An arginine on a strand of the toxin CcdB, from Hyphomicrobiales, marked the site studied here. In the starting model, a nanobody met it with an aspartate and aromatic side chains, while also reaching across to a helix bearing an adjacent aspartate and lysine. All structures and outcomes described here were predicted by computation, and none was measured.

Target sequence: MARFRVYRLKQSETLVVDLQADLFDMLKTRIVAPLIPAHNIAHVMASLNPRATINGNAYVVAIHLLAAISLNELGELIGDLSNHRDKIVAATDFAFQGF

Starting nanobody: QVQLAETGGGLVQPGGARTLSCAASESIANAYDVGWYRQAPGKPRELVAEILRGGDTNYGDSLKGRFTISRDNAANTVNLQMNNLAPEDTALYYCNAYILRRRRIYDYWGQGTQVTVSS

Folding the sequences together gives this model.
């Protein structure tokens, strides 16, 4: 498990990005945000919903839908969004600080 | 306000080439990403190419090898070189920049330039 890795959930086929700091890898849960295909979003708040690219496809990182999930729910490793780190961190800062 | 203006569209024959250019009204050198998207009638908007802060590039799944994105920070432009165009590349092409300004992130889009590939 590593921060910014993308997994498919076992039950729903939903893609999620792991946003939990690696220091906390001992926990039985991960804090994740879902990835929503960019064309499926009617309303986007740019500061909260940065775009990210996985295998040539655009997604929105739905920071407003952060959730803790069990390690047992994480399925296939799909990719890594560490090259999108700066905007994802800015969005999480916005979600908790308002700036 | 950042304004993005696309140029270079038009009619092109199959197998042809085009360069699209996007001029920004303000500096986009520190944007989180800059890029090109396209939308054909009745289809969703899709990624064509992007340049992330740090220099990494990503291309749409079916477009790698034919299209090349570049930017010129001195000219404040983002360019898309398109080669070996086919009818399925017919679309409205949009420039995009994702920028932090005054403690907020803004997602700026141009008005688009039409590229039409037909004999």
């Amino acid at each position: 498990m590593a921060r910014f890795r993308v997994y498919r959930l076992k039950q729903s086929e939903t893609l999620v990005v792991d946003l939990q700091a690696d220091l906390f890898d001992m926990l039985k849960t991960r804090i994740v945000a879902p990835l929503i295909p960019a064309h499926n979003i009617a309303h986007v708040m740019a500061s909260l919903n940065p775009r990210a690219t996985i295998n040539g496809n655009a997604y929105v990182v739905a920071i407003h839908l952060l959730a803790a999930i069990s390690l047992n729910e994480l399925g296939e490793l799909i990719g890594d969004l560490s090259n999108h780190r700066d905007k994802i961190v800015a969005a999480t800062d916005f979600a908790f600080q308002g700036f | 306000q950042v304004q993005l203006a696309e140029t270079g569209g038009g009619l092109v024959q199959p197998g042809g080439a085009r360069t699209l250019s996007c001029a920004a009204s303000e500096s986009i050198a520190n944007a989180y990403d800059v890029g090109w998207y396209r939308q054909a009638p009745g289809k969703p908007r899709e990624l064509v190419a992007e340049i992330l802060r740090g220099g990494d590039t990503n291309y749409g799944d079916s477009l790698k090898g034919r299209f090349t994105i570049s930017r010129d920070n001195a000219a404040n432009t983002v360019n898309l070189q398109m080669n070996n165009l086919a009818p399925e590349d017919t679309a409205l092409y949009y420039c995009n920049a994702y920028i932090l300004r005054r403690r907020r992130i803004y997602d700026y889009w141009g008005q688009g330039t039409q590229v039409t590939v037909s004999s």

Residues were numbered sequentially along each chain, without an antibody numbering scheme. All edits were made in the binder, and the starting design served as the first running best.

The first step was Y98K/D107F, both in CDR3. Y98 had hydrogen-bonded to the backbone of target A46 and rested against target P50 and K87, while D107 formed a salt bridge with target R51. The edited complex was predicted to form far less readily. No reliable pose emerged, plausibly because the edits removed an acid and added a positive charge beside basic target residues.

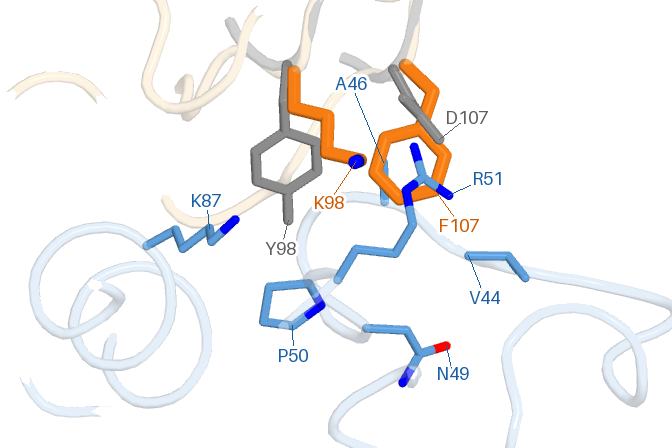
Y98K/D107F laid onto the earlier pose near target A46, P50, R51 and K87, with old side chains gray, new ones orange and target residues blue. The close-ups each come from a single predicted structure, whose polar contacts are dashed; the text goes by what most predictions agree on, which may be fewer bonds.

Step 2 combined R53N/R104F. R53, in CDR2, had formed a salt bridge with target D86, and R104, in CDR3, grazed target M45 and S47. The pair was predicted to make the nanobody bind worse. The model could not place the binder with confidence, leaving the cost of each edit unresolved.

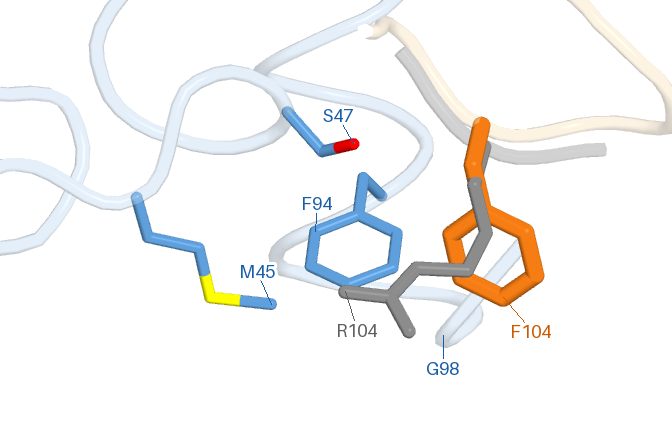
R104F near target M45, S47 and F94.

In step 3, D56N/Y98V altered the CDR2 aspartate hydrogen-bonded to target N83 and the tyrosine lying against target A46, P50 and K87. The prediction classed this mutant as strongly affinity-reducing. Its pose was uncertain. Valine lacks the reach and polar tip of tyrosine, although the lost charge at binder position 56 may also have mattered.

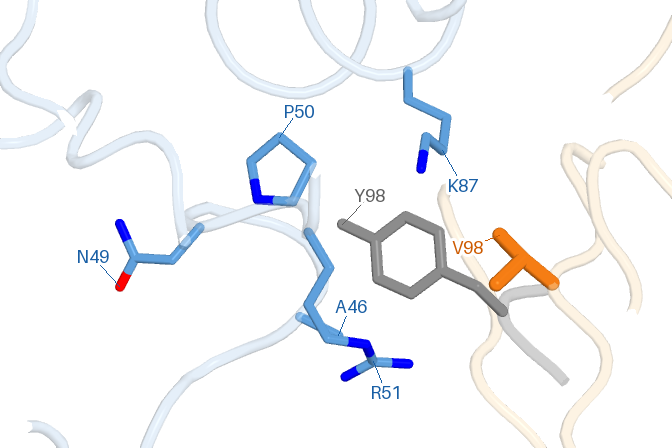
Y98V near target A46, P50, R51 and K87.

Step 4 paired R53N/N96Q, changing the salt-bridge partner of target D86 and a CDR3 residue in marginal contact with target R51. The target was expected to find this design a tighter partner, and it became the running best. N53 hydrogen-bonded to target D86, Q96 still only brushed target R51, and framework D61 lost its packing against target G56. These contacts did not explain the gain, but a neutral partner for target D86 was evidently tolerable here.

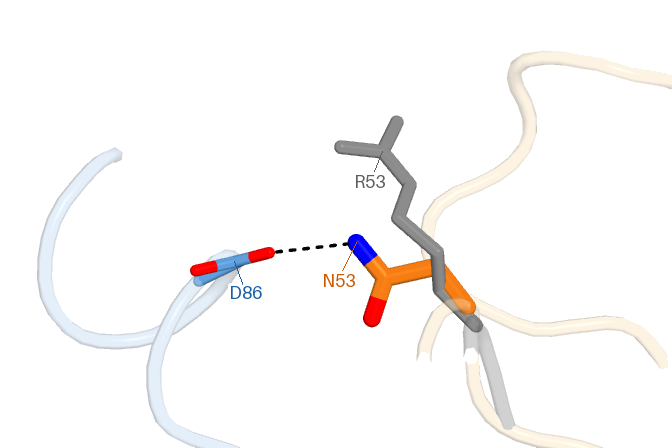
R53N beside target D86.

Step 5 introduced D33S/I105N. D33, in CDR1, had formed a salt bridge with target K87, and I105, in CDR3, lay against target S47 with a backbone hydrogen bond to it. Predicted affinity fell steeply. No dependable pose remained, and either the lost charge pair or the lost nonpolar packing could have been responsible.

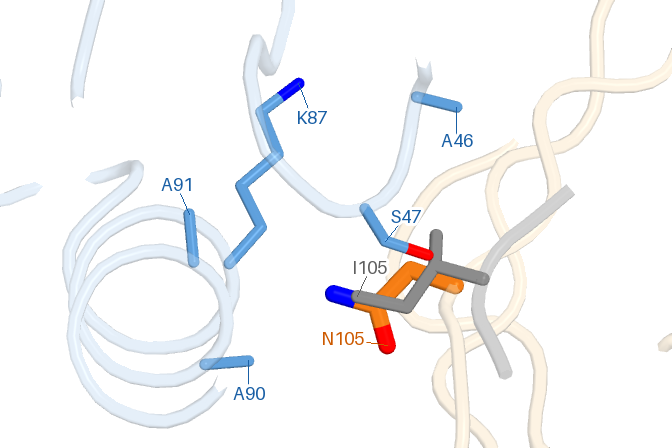
I105N near target A46, S47, K87 and A90.

Step 6 was Y32Q/Y59H. The Y32 ring, in CDR1, had covered target D86, K87 and A90, whereas Y59, in CDR2, skimmed target G56. Complex formation was predicted to be much less favorable. Q32 kept only a faint contact with target D86, binder D56 let go of target N83, and binder Y98 shifted its hydrogen bonding from target A46 to R51. Loss of the ring's broad contact with the helix was a likely contributor.

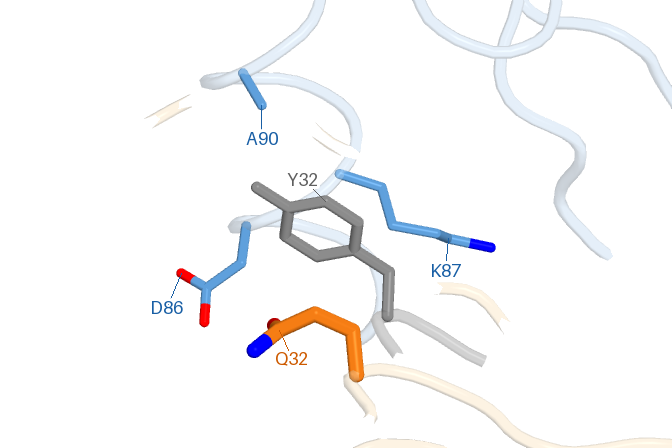
Y32Q near target D86, K87 and A90.

In step 7, Q96N/R103G restored the original asparagine near target R51 and removed a CDR3 side chain that lightly touched target F99. The design was predicted to bind far worse. It had no convincing pose. Such slight contacts did not account for this, though glycine may have loosened the loop.

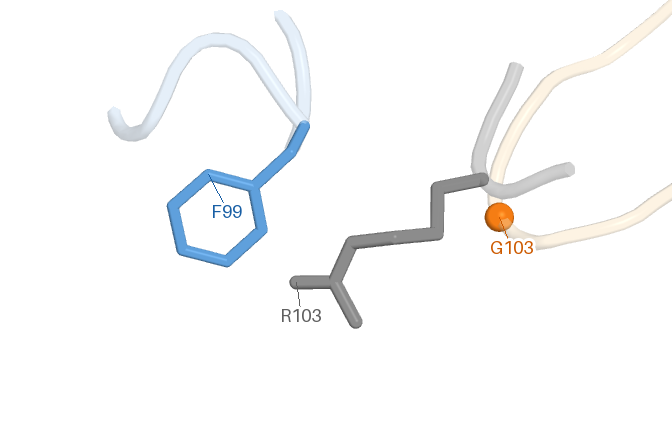
R103G near target F99.

Step 8, Y32I/R103Q, replaced the ring over target D86, K87 and A90 and the arginine near target F99. The mutant was computed to be roughly affinity-neutral and was not carried forward. It adopted a different pose, with I32 against target M45 and F94 and Q103 making no lasting contact. The tie therefore did not show that isoleucine could stand in for tyrosine at the original site.

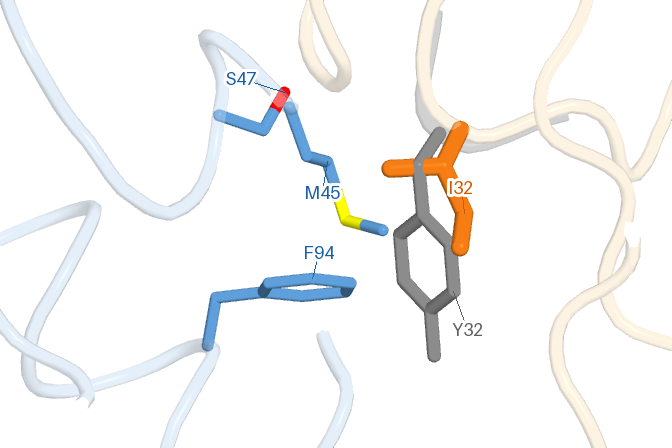
Y32I near target M45, S47 and F94, with the old binder laid onto the new pose.

Step 9 introduced aromatic rings through L52Y/R103F. L52, in CDR2, had nestled against target N83 and H84, and R103 lay at the edge of target F99. The model made this a much looser partner for the target. Its placement was unreliable, possibly because tyrosine was too bulky for the space the leucine had filled.

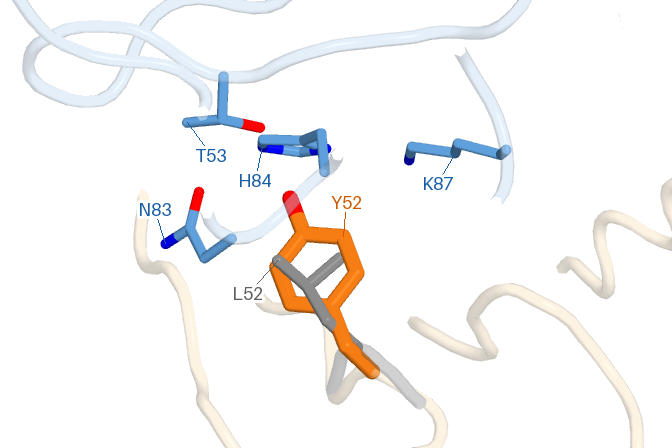
L52Y laid onto the earlier pose near target T53, N83, H84 and K87.

Step 10 combined Y32I/Y59F, changing the tyrosine on the target helix and the one just reaching target G56. Computed affinity dropped sharply. The pose shifted, neither new residue held a steady contact, and the hydrogen bonds from binder D56 to target N83 and binder Y98 to target A46 disappeared. As in step 8, isoleucine did not reproduce the contacts of Y32.

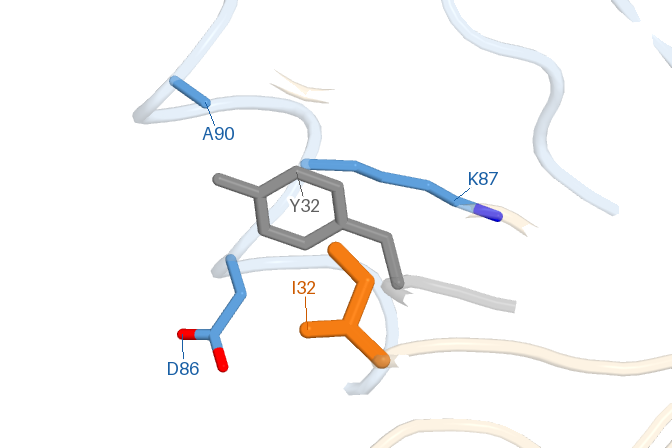
Y32I near target D86, K87 and A90.

In step 11, Y32S/E50D shortened both the residue covering target D86, K87 and A90 and the CDR2 glutamate hydrogen-bonded to target T53. The complex was expected to form far less readily. No pose was well supported. Serine probably covered too little of the helix, and aspartate may have fallen short of target T53.

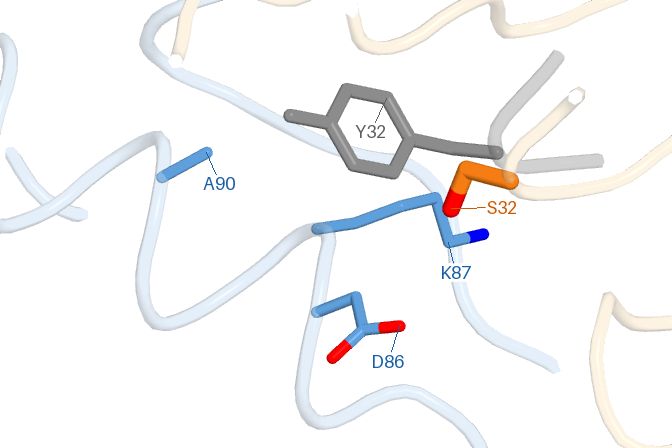
Y32S near target D86, K87 and A90.

Step 12 was Y98E/R104P. Y98 had contacted target A46, P50 and K87, and R104 grazed target S47. Together the edits were predicted to weaken binding greatly. The model settled on no clear pose. Proline could have distorted CDR3, but the two edits could not be separated on this evidence.

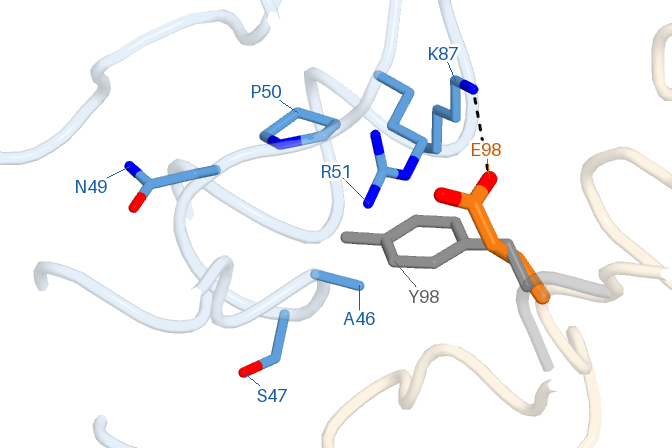
Y98E near target A46, P50, R51 and K87.

Step 13 paired N53R/Y98E, restoring arginine where asparagine had hydrogen-bonded to target D86 and again replacing the tyrosine beside target A46, P50 and K87. The prediction classed the mutant as affinity-enhancing, and it became the running best, now carrying N96Q/Y98E relative to the start. R53 regained its salt bridge with target D86. E98 formed a salt bridge with target K87, lay against target R51 and hydrogen-bonded to its backbone. Binder L100 settled onto target D86, K87 and A90, while binder Y32 lost its packing with target D86 and K87, and binder L52 with target H84. Better charge matching was the likely benefit, which also cast suspicion on the proline in step 12.

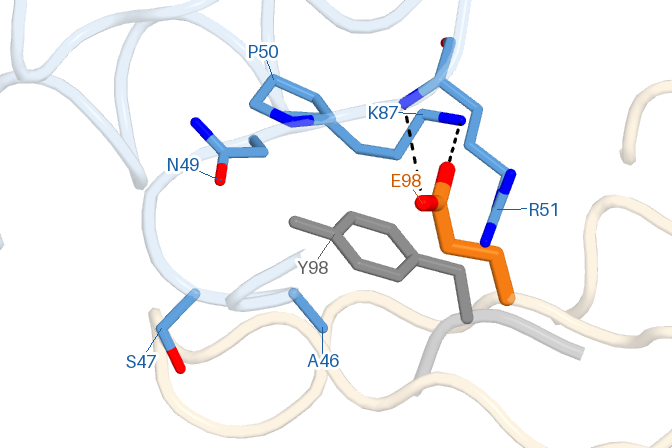
Y98E among target A46, S47, P50, R51 and K87.

Step 14, R53Y/D107E, altered the binder's salt-bridge partners for target D86 and R51. The target was predicted to find this a far looser partner. No trustworthy pose was obtained. Tyrosine could not supply the positive charge, and the longer glutamate may have fitted poorly against target R51.

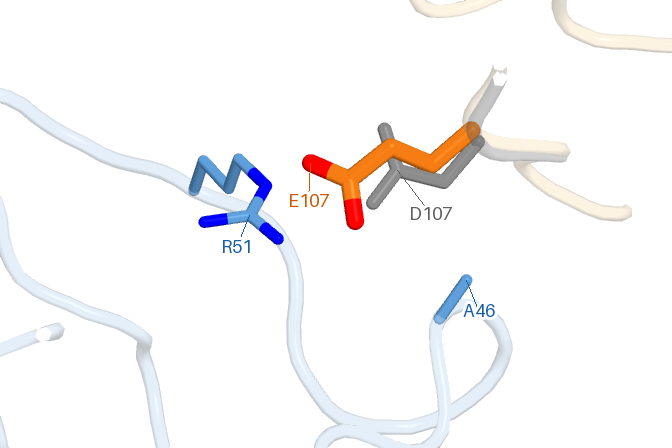
D107E laid onto the earlier pose near target A46 and R51.

Step 15 introduced L52F/R103G. By then L52 only brushed target N83 and H84, and R103 only brushed target A90 and D93. Modelled affinity moved far downward. The binder's position was again uncertain. Both a ring at position 52 and glycine at position 103 had appeared in earlier losing designs, so crowding and loop flexibility each remained possible causes.

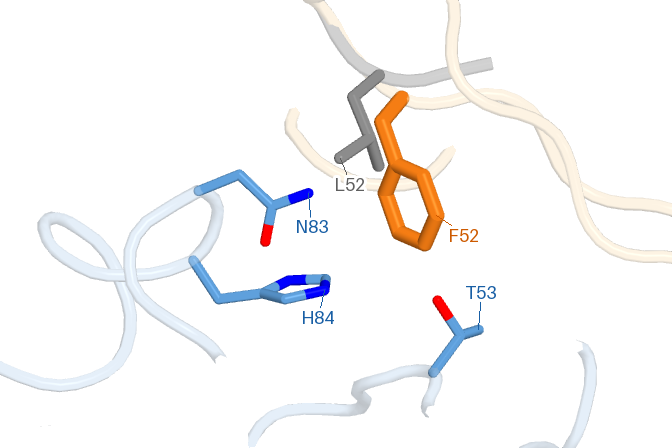
L52F near target T53, N83 and H84.

In step 16, D56G/Y59R removed the side chain hydrogen-bonded to target N83 and replaced the tyrosine skimming target G56. The complex was predicted to form less readily. G56 of the binder made no stable contact, and R59 remained peripheral. Binder L52 regained target H84, while binder L100 slipped off target K87. The missing hydrogen bond was the simplest explanation.

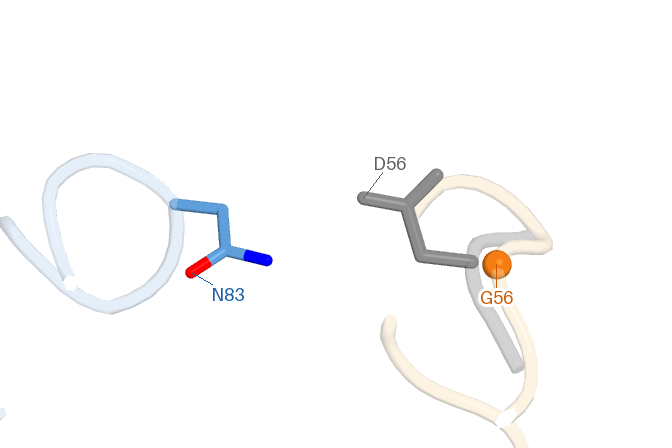
D56G beside target N83.

Step 17 was N58S/L100R. N58, in CDR2, had rested against target T53, and L100, in CDR3, against target D86, K87 and A90. The design was expected to bind worse. S58 kept its contact, but R100 retained only target A90. Binder Y32 returned to target D86 and K87, and binder L52 to target H84, while binder E98, R104 and I105 lost packing with target K87, F94 and P50, respectively. A long positive side chain near target K87 may have unsettled CDR3.

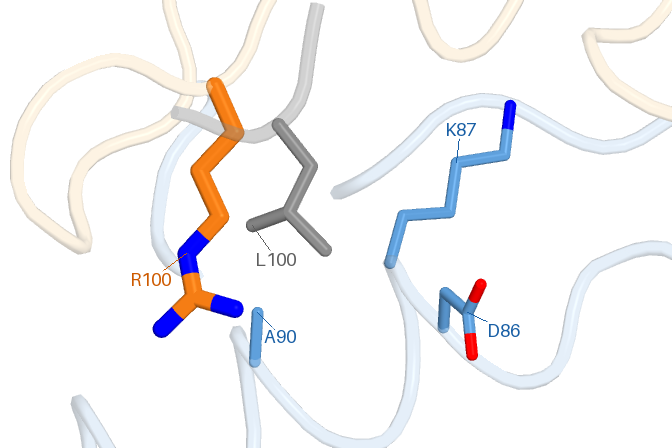
L100R near target D86, K87 and A90.

Step 18 combined D33S/L100G, removing a salt-bridge partner of target K87 and the leucine lying over target D86, K87 and A90. The mutant was computed to be affinity-enhancing and became the running best. S33 just reached target K87, and G100 had no persistent contact. Binder Y32 returned to target D86 and K87, and binder L52 to target H84, while binder I105 left target P50. Glycine may have made room for Y32 without adding the charge of arginine, and E98 may have made D33 dispensable, though neither edit was tested alone.

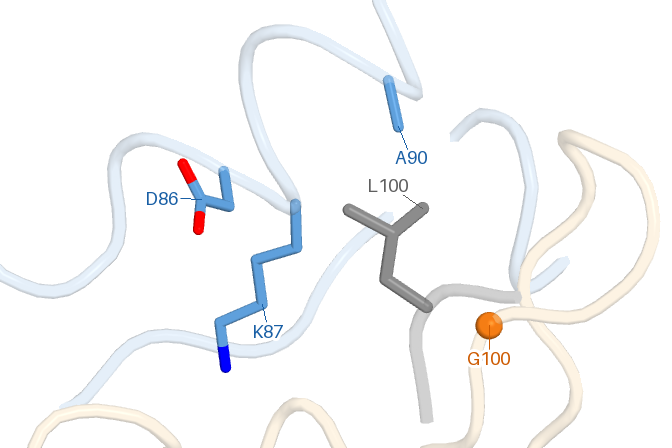
L100G near target D86, K87 and A90.

The best design overall was that of step 18, carrying D33S/N96Q/Y98E/L100G. It had a confidently modelled interface and was predicted to bind far better than the starting nanobody.

Final nanobody: QVQLAETGGGLVQPGGARTLSCAASESIANAYSVGWYRQAPGKPRELVAEILRGGDTNYGDSLKGRFTISRDNAANTVNLQMNNLAPEDTALYYCQAEIGRRRRIYDYWGQGTQVTVSS

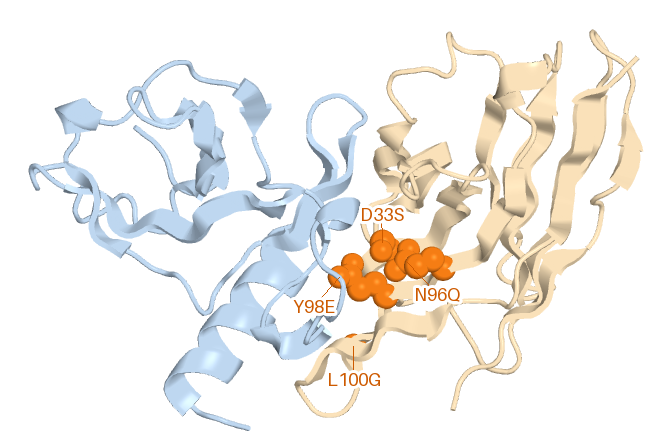
The whole final complex, with the target pale blue, the binder pale orange and side chains that differ from the start as orange spheres.

The predictions favored a binder that matched the charges of the site. Target R51 was served by the acid of binder D107, with framework W109 alongside, and target K87 by a glutamate at binder position 98 that also reached the backbone of target R51. Target D86 was paired with binder R53, although asparagine was tolerated in one design. Around these charges, the models favored tyrosine at binder position 32 over the helix, leucine at 52 against target N83 and H84, and isoleucine at 105 by target A46 and S47. Hydrogen bonds from binder E50 to target T53 and binder D56 to target N83 supported the CDR2 side. Small residues suited binder positions 33 and 100 once E98 was present.

The predictions disfavored designs with rings at binder position 52, lysine or valine at 98, arginine at 100, glycine at 103, phenylalanine or proline at 104, or a replacement for D56 or D107. No replacement of Y32 improved a design. Because every step changed two residues, these preferences remained inferences from paired edits.